The target is a DUF5615 domain-containing protein from Sulfolobaceae.

Target sequence: MIPIIFDLSLKGFYKWCKKRLEYLGFEPMVTPYRYDYQIMIYAELINGIVVTTDKDFLKFKRAVVLKNDKYEKMYVRMLKEIHRILEA

Starting binder sequence: QSPVERIIEFFSRWAESLLEELAGMSPEEAIERFEESRETGRQMIKDLGKFFGVSGEELAEAEKEFPPRMKALYERLKELLKKRRAKKKKKKQ

This is the structural model for those sequences.
């Protein structure tokens, strides 16, 4: 199963989509790490995908950078980006 | 090399890239941020050990190697802050 690591600022969105992601075979989790480099290291080592609103993560190949929006729109965009990352 | 030893080596490389950012802070802020990151790094070793299901012996070995690596990074941080202070004194002359 592929870990999906949510930034702390997206804890609400994580709770909203957790069961949906689990149904699709993903392993959603909220990062316990505060700083970007810690999140990137952890994600890289477990082959996870980071989901965040922080544009500093655009340099990380396995990151989905979202804009705040309605959860349904965020979810659709997140799934498209996850699919793109997994196909690369 | 064990999976957890690889994790420590990789963490050390990423922590080095952070040293320049920390050296740009006040000495007090840089040291506080480094200490928080060190404690978080210790916890990350445990979290990765659980995720990969490594033996308690492998985890203990990784936890034993982590402090000296972080001590070396701390000494490098102190040297960078010392060099920055010396440059500021020279420019003020």
């Amino acid at each position: 199963m592929i870990p999906i690591i949510f930034d702390l600022s997206l804890k609400g969105f994580y709770k909203w989509c957790k069961k949906r992601l689990e149904y699709l075979g993903f392993e959603p989790m909220v990062t316990p790490y505060r700083y970007d480099y810690q999140i990137m290291i952890y994600a890289e080592l477990i082959n996870g995908i980071v989901v965040t609103t922080d544009k500093d993560f655009l340099k990380f190949k396995r990151a989905v950078v979202l804009k705040n929006d309605k959860y349904e729109k965020m979810y659709v965009r997140m799934l498209k980006e996850i699919h793109r990352i997994l196909e690369a | 090399q064990s999976p957890v030893e690889r994790i420590i080596e990789f963490f050390s490389r990423w922590a080095e890239s952070l040293l320049e950012e920390l050296a740009g802070m006040s000495p007090e802020e840089a040291i506080e941020r480094f200490e928080e990151s060190r404690e978080t790094g210790r916890q990350m070793i445990k979290d990765l050990g659980k995720f990969f299901g490594v033996s308690g012996e492998e985890l203990a070995e990784a936890e034993k190697e982590f402090p000296p690596r972080m001590k070396a990074l701390y000494e490098r941080l102190k040297e960078l802050l010392k060099k920055r202070r010396a440059k500021k004194k020279k420019k003020k002359q």

Nothing here is measured: the structures and the effects of the mutations are all computed predictions.

## Mutant 1: R33E/D47H

R33E/D47H alters the binder's second helix, where Arg33 lies against target Tyr35 and hydrogen-bonds to it, and Asp47 hydrogen-bonds to target Tyr33. The pair is expected to hurt, so the starting sequence remains the working design. No reliable bound arrangement emerges. Disrupted bonds to the tyrosines may be responsible, but the two effects cannot be separated.

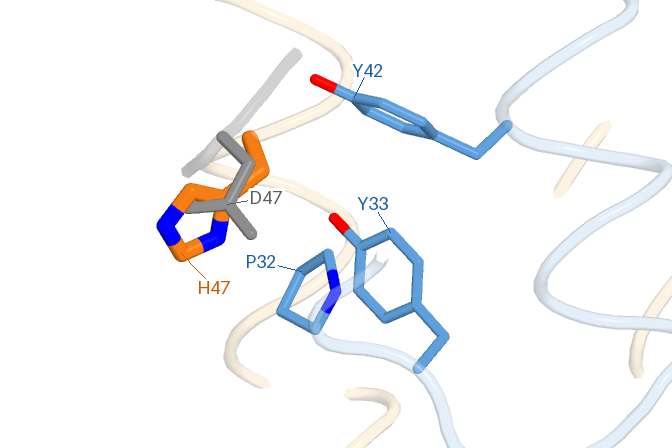
D47H, overlaid on the earlier pose, with the old side chain in gray, the new one in orange and target Pro32, Tyr33 and Tyr42 in blue. Here and below, any dashes link polar atoms that lie close in one sampled model; the text goes by what most predictions agree on, which may be fewer bonds.

## Mutant 2: R13E

R13E reverses the charge of Arg13, a first-helix binder residue with no consistent target contact at this stage. The reversal is expected to hurt and is dropped. The mutant's placement is uncertain, and the contacts do not explain the result.

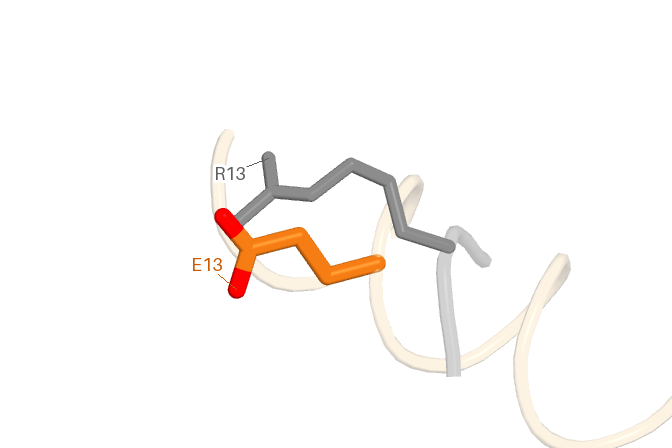
R13E, with no target residue near enough to draw.

## Mutant 3: F10K

F10K puts lysine in place of first-helix Phe10, whose ring rests on target Ile41, Glu44 and Leu45. This mutation is expected to hurt and is set aside. The binder has no well-defined position on the target, plausibly because a charged side chain suits the largely hydrophobic patch poorly.

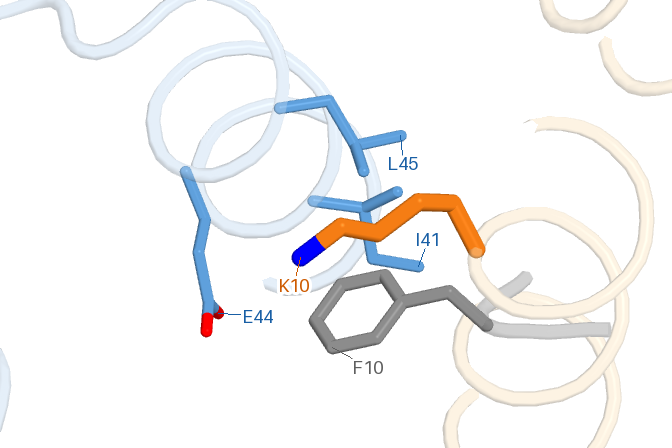
F10K, overlaid on the earlier pose, beside target Ile41, Glu44 and Leu45.

## Mutant 4: L48Y

L48Y enlarges second-helix Leu48, which sits against target Tyr42 and Leu45. It is expected to hurt badly, and leucine stays. New contacts cannot be assigned with confidence, but a rigid ring with a polar tip may be too bulky for this site.

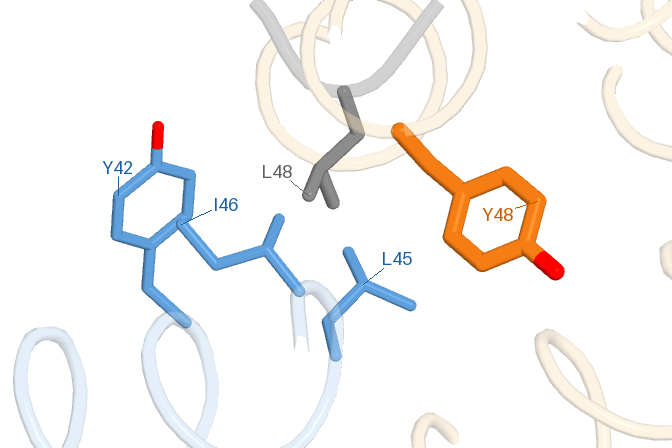
L48Y beside target Tyr42, Leu45 and Ile46.

## Mutant 5: M44L

In M44L, leucine replaces second-helix Met44, which touches target Tyr33 and Gln38. The exchange is expected to hurt severely and is not kept. No dependable complex is predicted. Both residues are hydrophobic, so shape probably matters: flexible methionine may fit where branched leucine cannot.

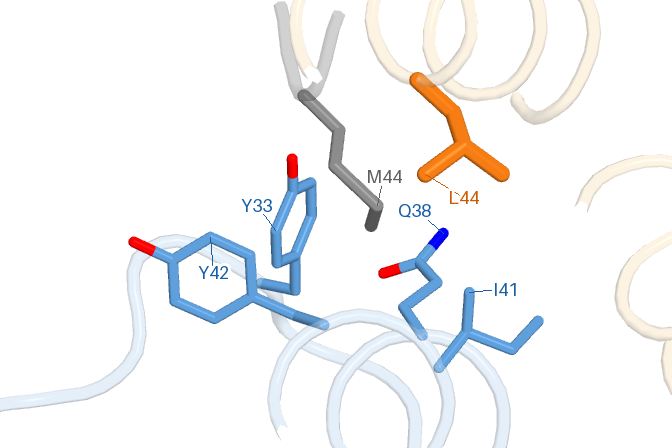
M44L among target Tyr33, Gln38, Ile41 and Tyr42.

## Mutant 6: F11K/L48A

F11K/L48A changes binder Phe11, which has no persistent target contact, and Leu48, which meets target Tyr42 and Leu45. Together they are expected to hurt, and neither is retained. The bound geometry is unresolved. Alanine may leave a gap at the interface, or lysine may disturb the binder's own packing.

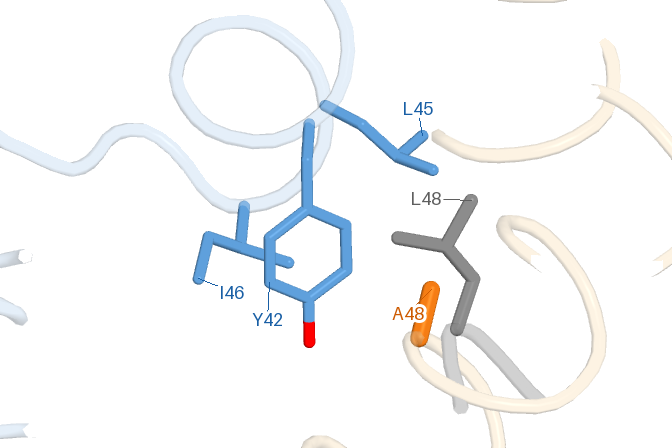
L48A beside target Tyr42, Leu45 and Ile46.

## Mutant 7: S37R/F51L

S37R/F51L affects the second helix, where binder Ser37 grazes target Tyr37 and Gln38, and binder Phe51 lies on target Pro3 and Ile46. The combination is expected to hurt greatly and is discarded. It yields no trustworthy pose, leaving crowding by arginine and loss of the aromatic ring as possible causes.

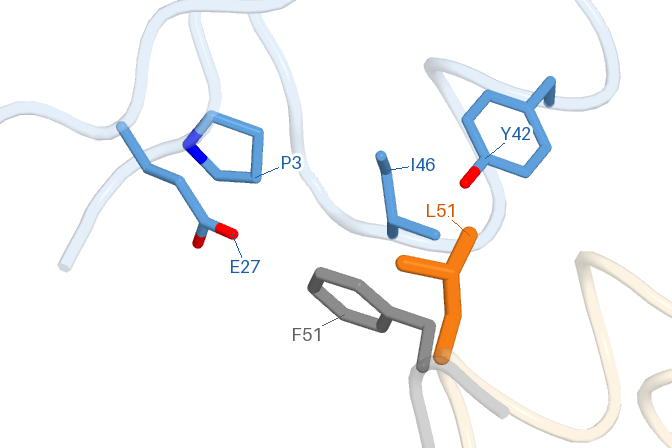
F51L, overlaid on the earlier pose, near target Pro3, Glu27, Tyr42 and Ile46.

## Mutant 8: F51Y

F51Y adds a hydroxyl to binder Phe51, the ring that contacts target Pro3 and Ile46. It is expected to help greatly, and this mutant becomes the working design. Tyr51 no longer rests on Pro3, but stays against Ile46 and forms a hydrogen bond with target Glu27. Tyrosine probably suits the site because it can cover a hydrophobic surface while reaching a nearby carboxylate.

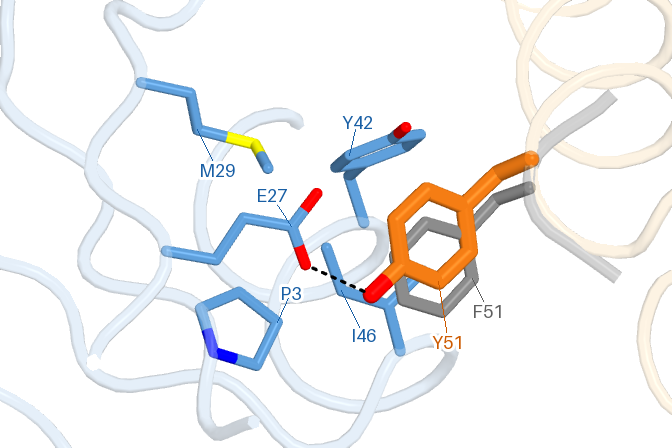
F51Y with target Pro3, Glu27, Met29, Tyr42 and Ile46.

## Mutant 9: S37H

S37H replaces binder Ser37, which now hydrogen-bonds to target Tyr37. Histidine is expected to help, and it joins Tyr51 in the working design. His37 preserves the hydrogen bond and sets its ring against target Tyr35 and Tyr37, added packing that likely explains the gain. Elsewhere, binder Arg13 settles against target Glu44, while binder Arg33 and Met44 lose their packing with target Tyr35 and Tyr42, respectively.

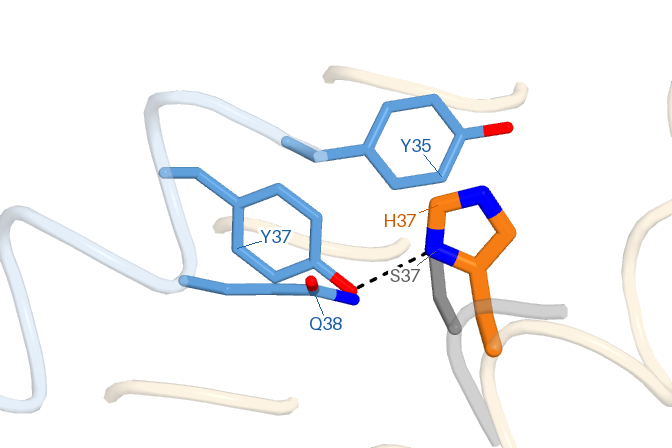
S37H beside target Tyr35, Tyr37 and Gln38.

## Mutant 10: F10K

F10K is applied to the updated working design, in which Phe10 touches target Ile41 and Leu45. Here it is expected to hurt severely, so phenylalanine stays. Lys10 keeps the Leu45 contact and forms a salt bridge with target Glu44, but leaves Ile41, and binder Arg13 loses its own salt bridge and packing with Glu44. The lysine thus seems to trade one charge pair for another at the cost of the ring. New contacts from binder Arg6, Ile7 and Phe11 do not compensate.

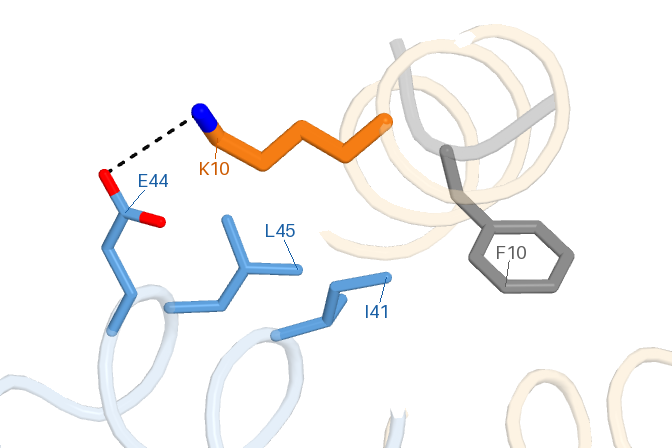
F10K near target Ile41, Glu44 and Leu45, with the old binder overlaid on the new pose.

## Mutant 11: M44F

M44F introduces an aromatic ring where binder Met44 meets target Tyr33 and Gln38. Expected to hurt substantially, it is not adopted. The mutant cannot be placed reliably. As with leucine, the likely difficulty is a broader, less adaptable side chain in a space that suits methionine.

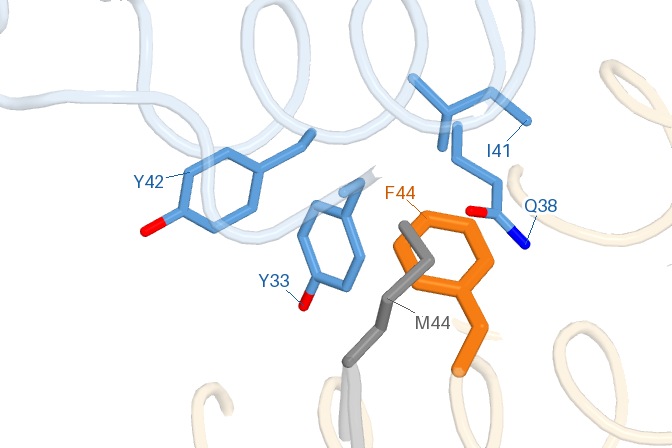
M44F among target Tyr33, Gln38, Ile41 and Tyr42.

## Mutant 12: F10W/H37W

F10W/H37W substitutes tryptophan for binder Phe10, on target Ile41 and Leu45, and for binder His37, on target Tyr35 and Tyr37. The double mutation is expected to hurt badly, leaving the working design unchanged. No convincing complex results. Either large ring might overfill its site, but this mutant does not show which.

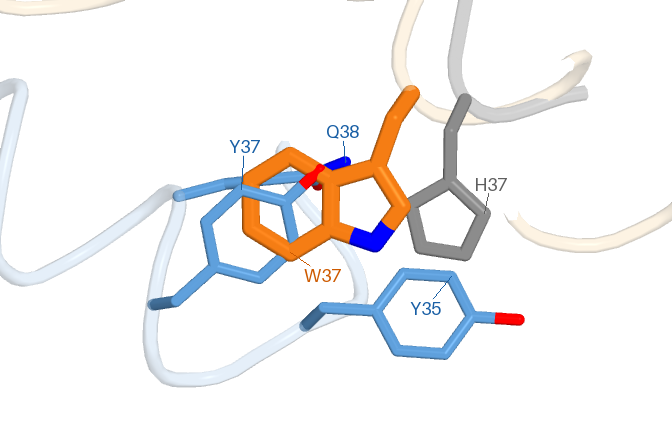
H37W, overlaid on the earlier pose, beside target Tyr35, Tyr37 and Gln38.

## Mutant 13: F10M/L18N

F10M/L18N changes the first helix at Phe10, against target Ile41 and Leu45, and at Leu18, against target Tyr37. These mutations are expected to hurt a great deal and are dropped. The binding mode is uncertain. Removing the ring, putting a polar amide at a hydrophobic contact, or both could be responsible.

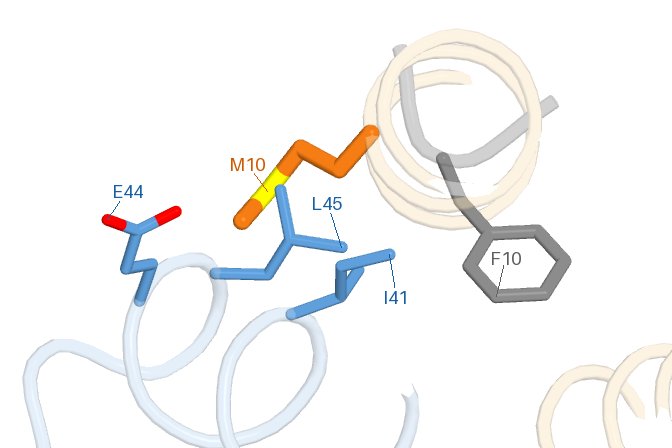
F10M, overlaid on the earlier pose, beside target Ile41, Glu44 and Leu45.

## Mutant 14: M44L

M44L returns in a binder carrying His37 and Tyr51, with Met44 still against target Tyr33 and Gln38. Again it is expected to hurt severely, and methionine is retained. The pose is once more unresolved, suggesting that the gains elsewhere do not relax the shape preference at this position.

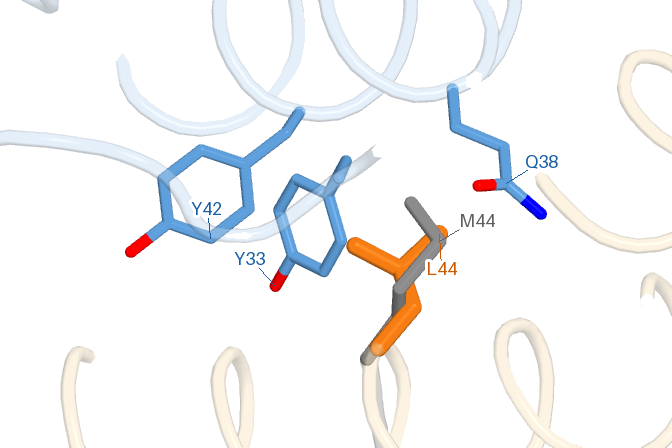
M44L beside target Tyr33, Gln38 and Tyr42.

## Mutant 15: S17G/L18M

S17G/L18M alters first-helix neighbours Ser17 and Leu18, both in contact with target Tyr37. The pair is expected to help, and both enter the working design. Met18 lies against Tyr37, while Gly17 only brushes it. Binder Phe10 and Trp14 lose contact with target Ile41, and Trp14 reaches target Gln38. Binder Arg13 shifts its packing from target Glu44 to Ile41 and Leu45, keeping its salt bridge. A smaller residue beside a more flexible one may let the helix seat differently, though neither mutation can be credited alone.

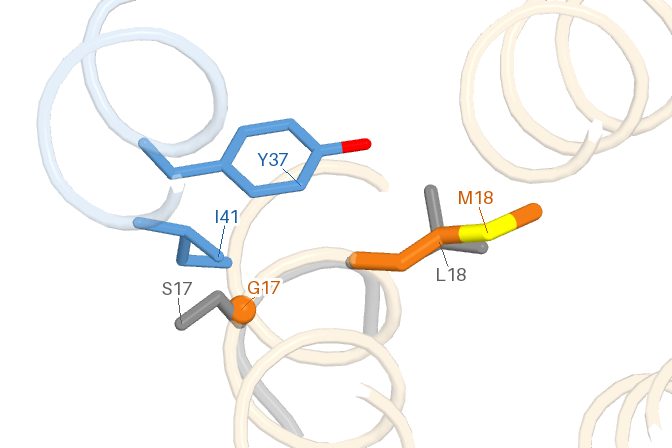
S17G/L18M beside target Tyr37 and Ile41.

## Mutant 16: F10K

F10K now replaces a Phe10 whose contact has narrowed to target Leu45. Lysine is still expected to hurt greatly and is not kept. Lys10 lies along target Glu44 and Leu45 and forms a salt bridge with Glu44. Binder Ile7, Trp14 and Glu36 gain contacts, but Arg6 loses its hydrogen bond to the target Leu45 backbone, Glu9 leaves Leu45, and Arg13 leaves target Ile41. The charge pair appears to be a poor substitute for aromatic packing.

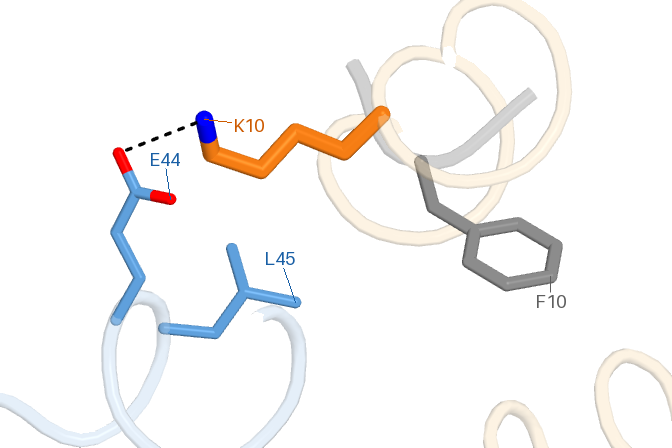
F10K near target Glu44 and Leu45, with the old binder overlaid on the new pose.

## Mutant 17: S12D

S12D adds a negative charge at first-helix Ser12, which has no stable contact with the target. It is expected neither to help nor to hurt, and the working design stands. Asp12 also stays clear of the target, which probably explains the tolerance, although binder Glu9 loses contact with target Leu45.

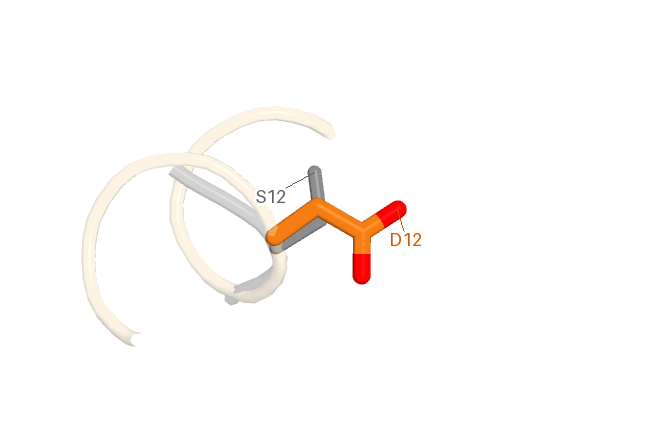
S12D, with no target residue close enough to show.

## Mutant 18: F10V/E21S

F10V/E21S shortens two first-helix side chains: Phe10, on target Leu45, and Glu21, on target Tyr35 and Tyr37. This is expected to hurt badly, and both are left as they were. Val10 still reaches Leu45, but Ser21 scarcely meets the tyrosines. Binder Arg13 and Phe52 also lose contact with target Leu45 and Ile46, respectively. Reduced packing is the likely cause, with each mutation's share unknown.

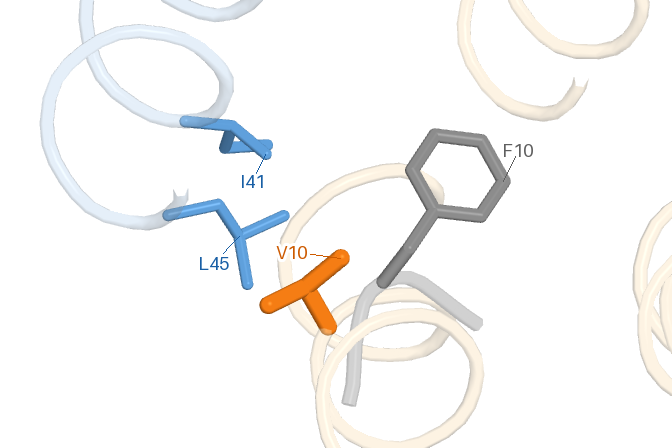
F10V beside target Ile41 and Leu45.

## Mutant 19: R13V

R13V replaces binder Arg13, which lies across target Ile41 and Leu45 and forms a salt bridge with target Glu44. The mutation is expected to make little difference, and arginine stays. Val13 retains only the Ile41 contact, while binder Asp47 gains packing with target Tyr42. The salt bridge therefore seems dispensable. The earlier cost of R13E may instead reflect repulsion from Glu44, though that mutant has a different background.

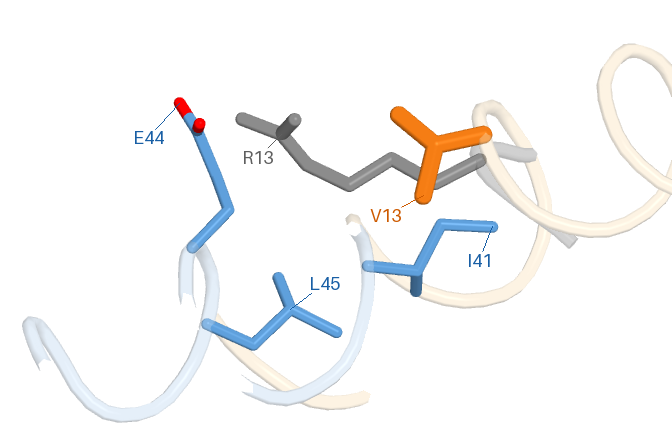
R13V beside target Ile41, Glu44 and Leu45.

## The resulting design

The best design overall is mutant 15, which carries S17G/L18M/S37H/F51Y. Together these mutations are expected to help greatly relative to the start, and the interface is predicted with confidence.

Final binder sequence: QSPVERIIEFFSRWAEGMLEELAGMSPEEAIERFEEHRETGRQMIKDLGKYFGVSGEELAEAEKEFPPRMKALYERLKELLKKRRAKKKKKKQ

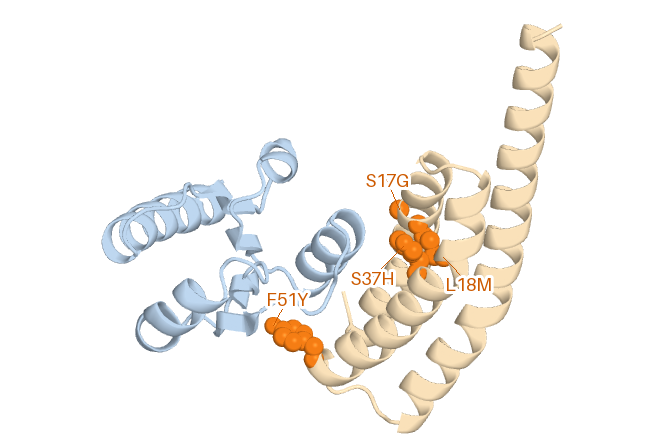
The whole final complex, with the target in pale blue, the binder in pale orange and the side chains that differ from the start as orange spheres.

## What the target favors

The predictions favor closely fitted hydrophobic side chains along the target helix from Tyr37 to Ile46. On the binder, these are Phe10 against target Leu45, Leu48 against target Tyr42 and Leu45, and a flexible, unbranched Met44 among target Tyr33, Gln38 and Tyr42.

At either end of this patch, they favor rings that also hydrogen-bond: binder Tyr51 by target Ile46 and Glu27, and binder His37 by target Tyr35 and Tyr37. Binder Gly17 and Met18 are favored as a pair beside target Tyr37. Binder Trp14, Glu21, Glu36 and Asp47 also make modelled contacts, but none is tested alone.

The predictions argue against lysine at binder position 10, even when it forms a salt bridge, as well as leucine or phenylalanine at 44, tyrosine at 48 and glutamate at 13. Arginine or tryptophan at 37, alanine at 48 and leucine at 51 are suspect only as parts of double mutants. Aspartate at 12 and valine at 13 appear tolerated, with no predicted gain.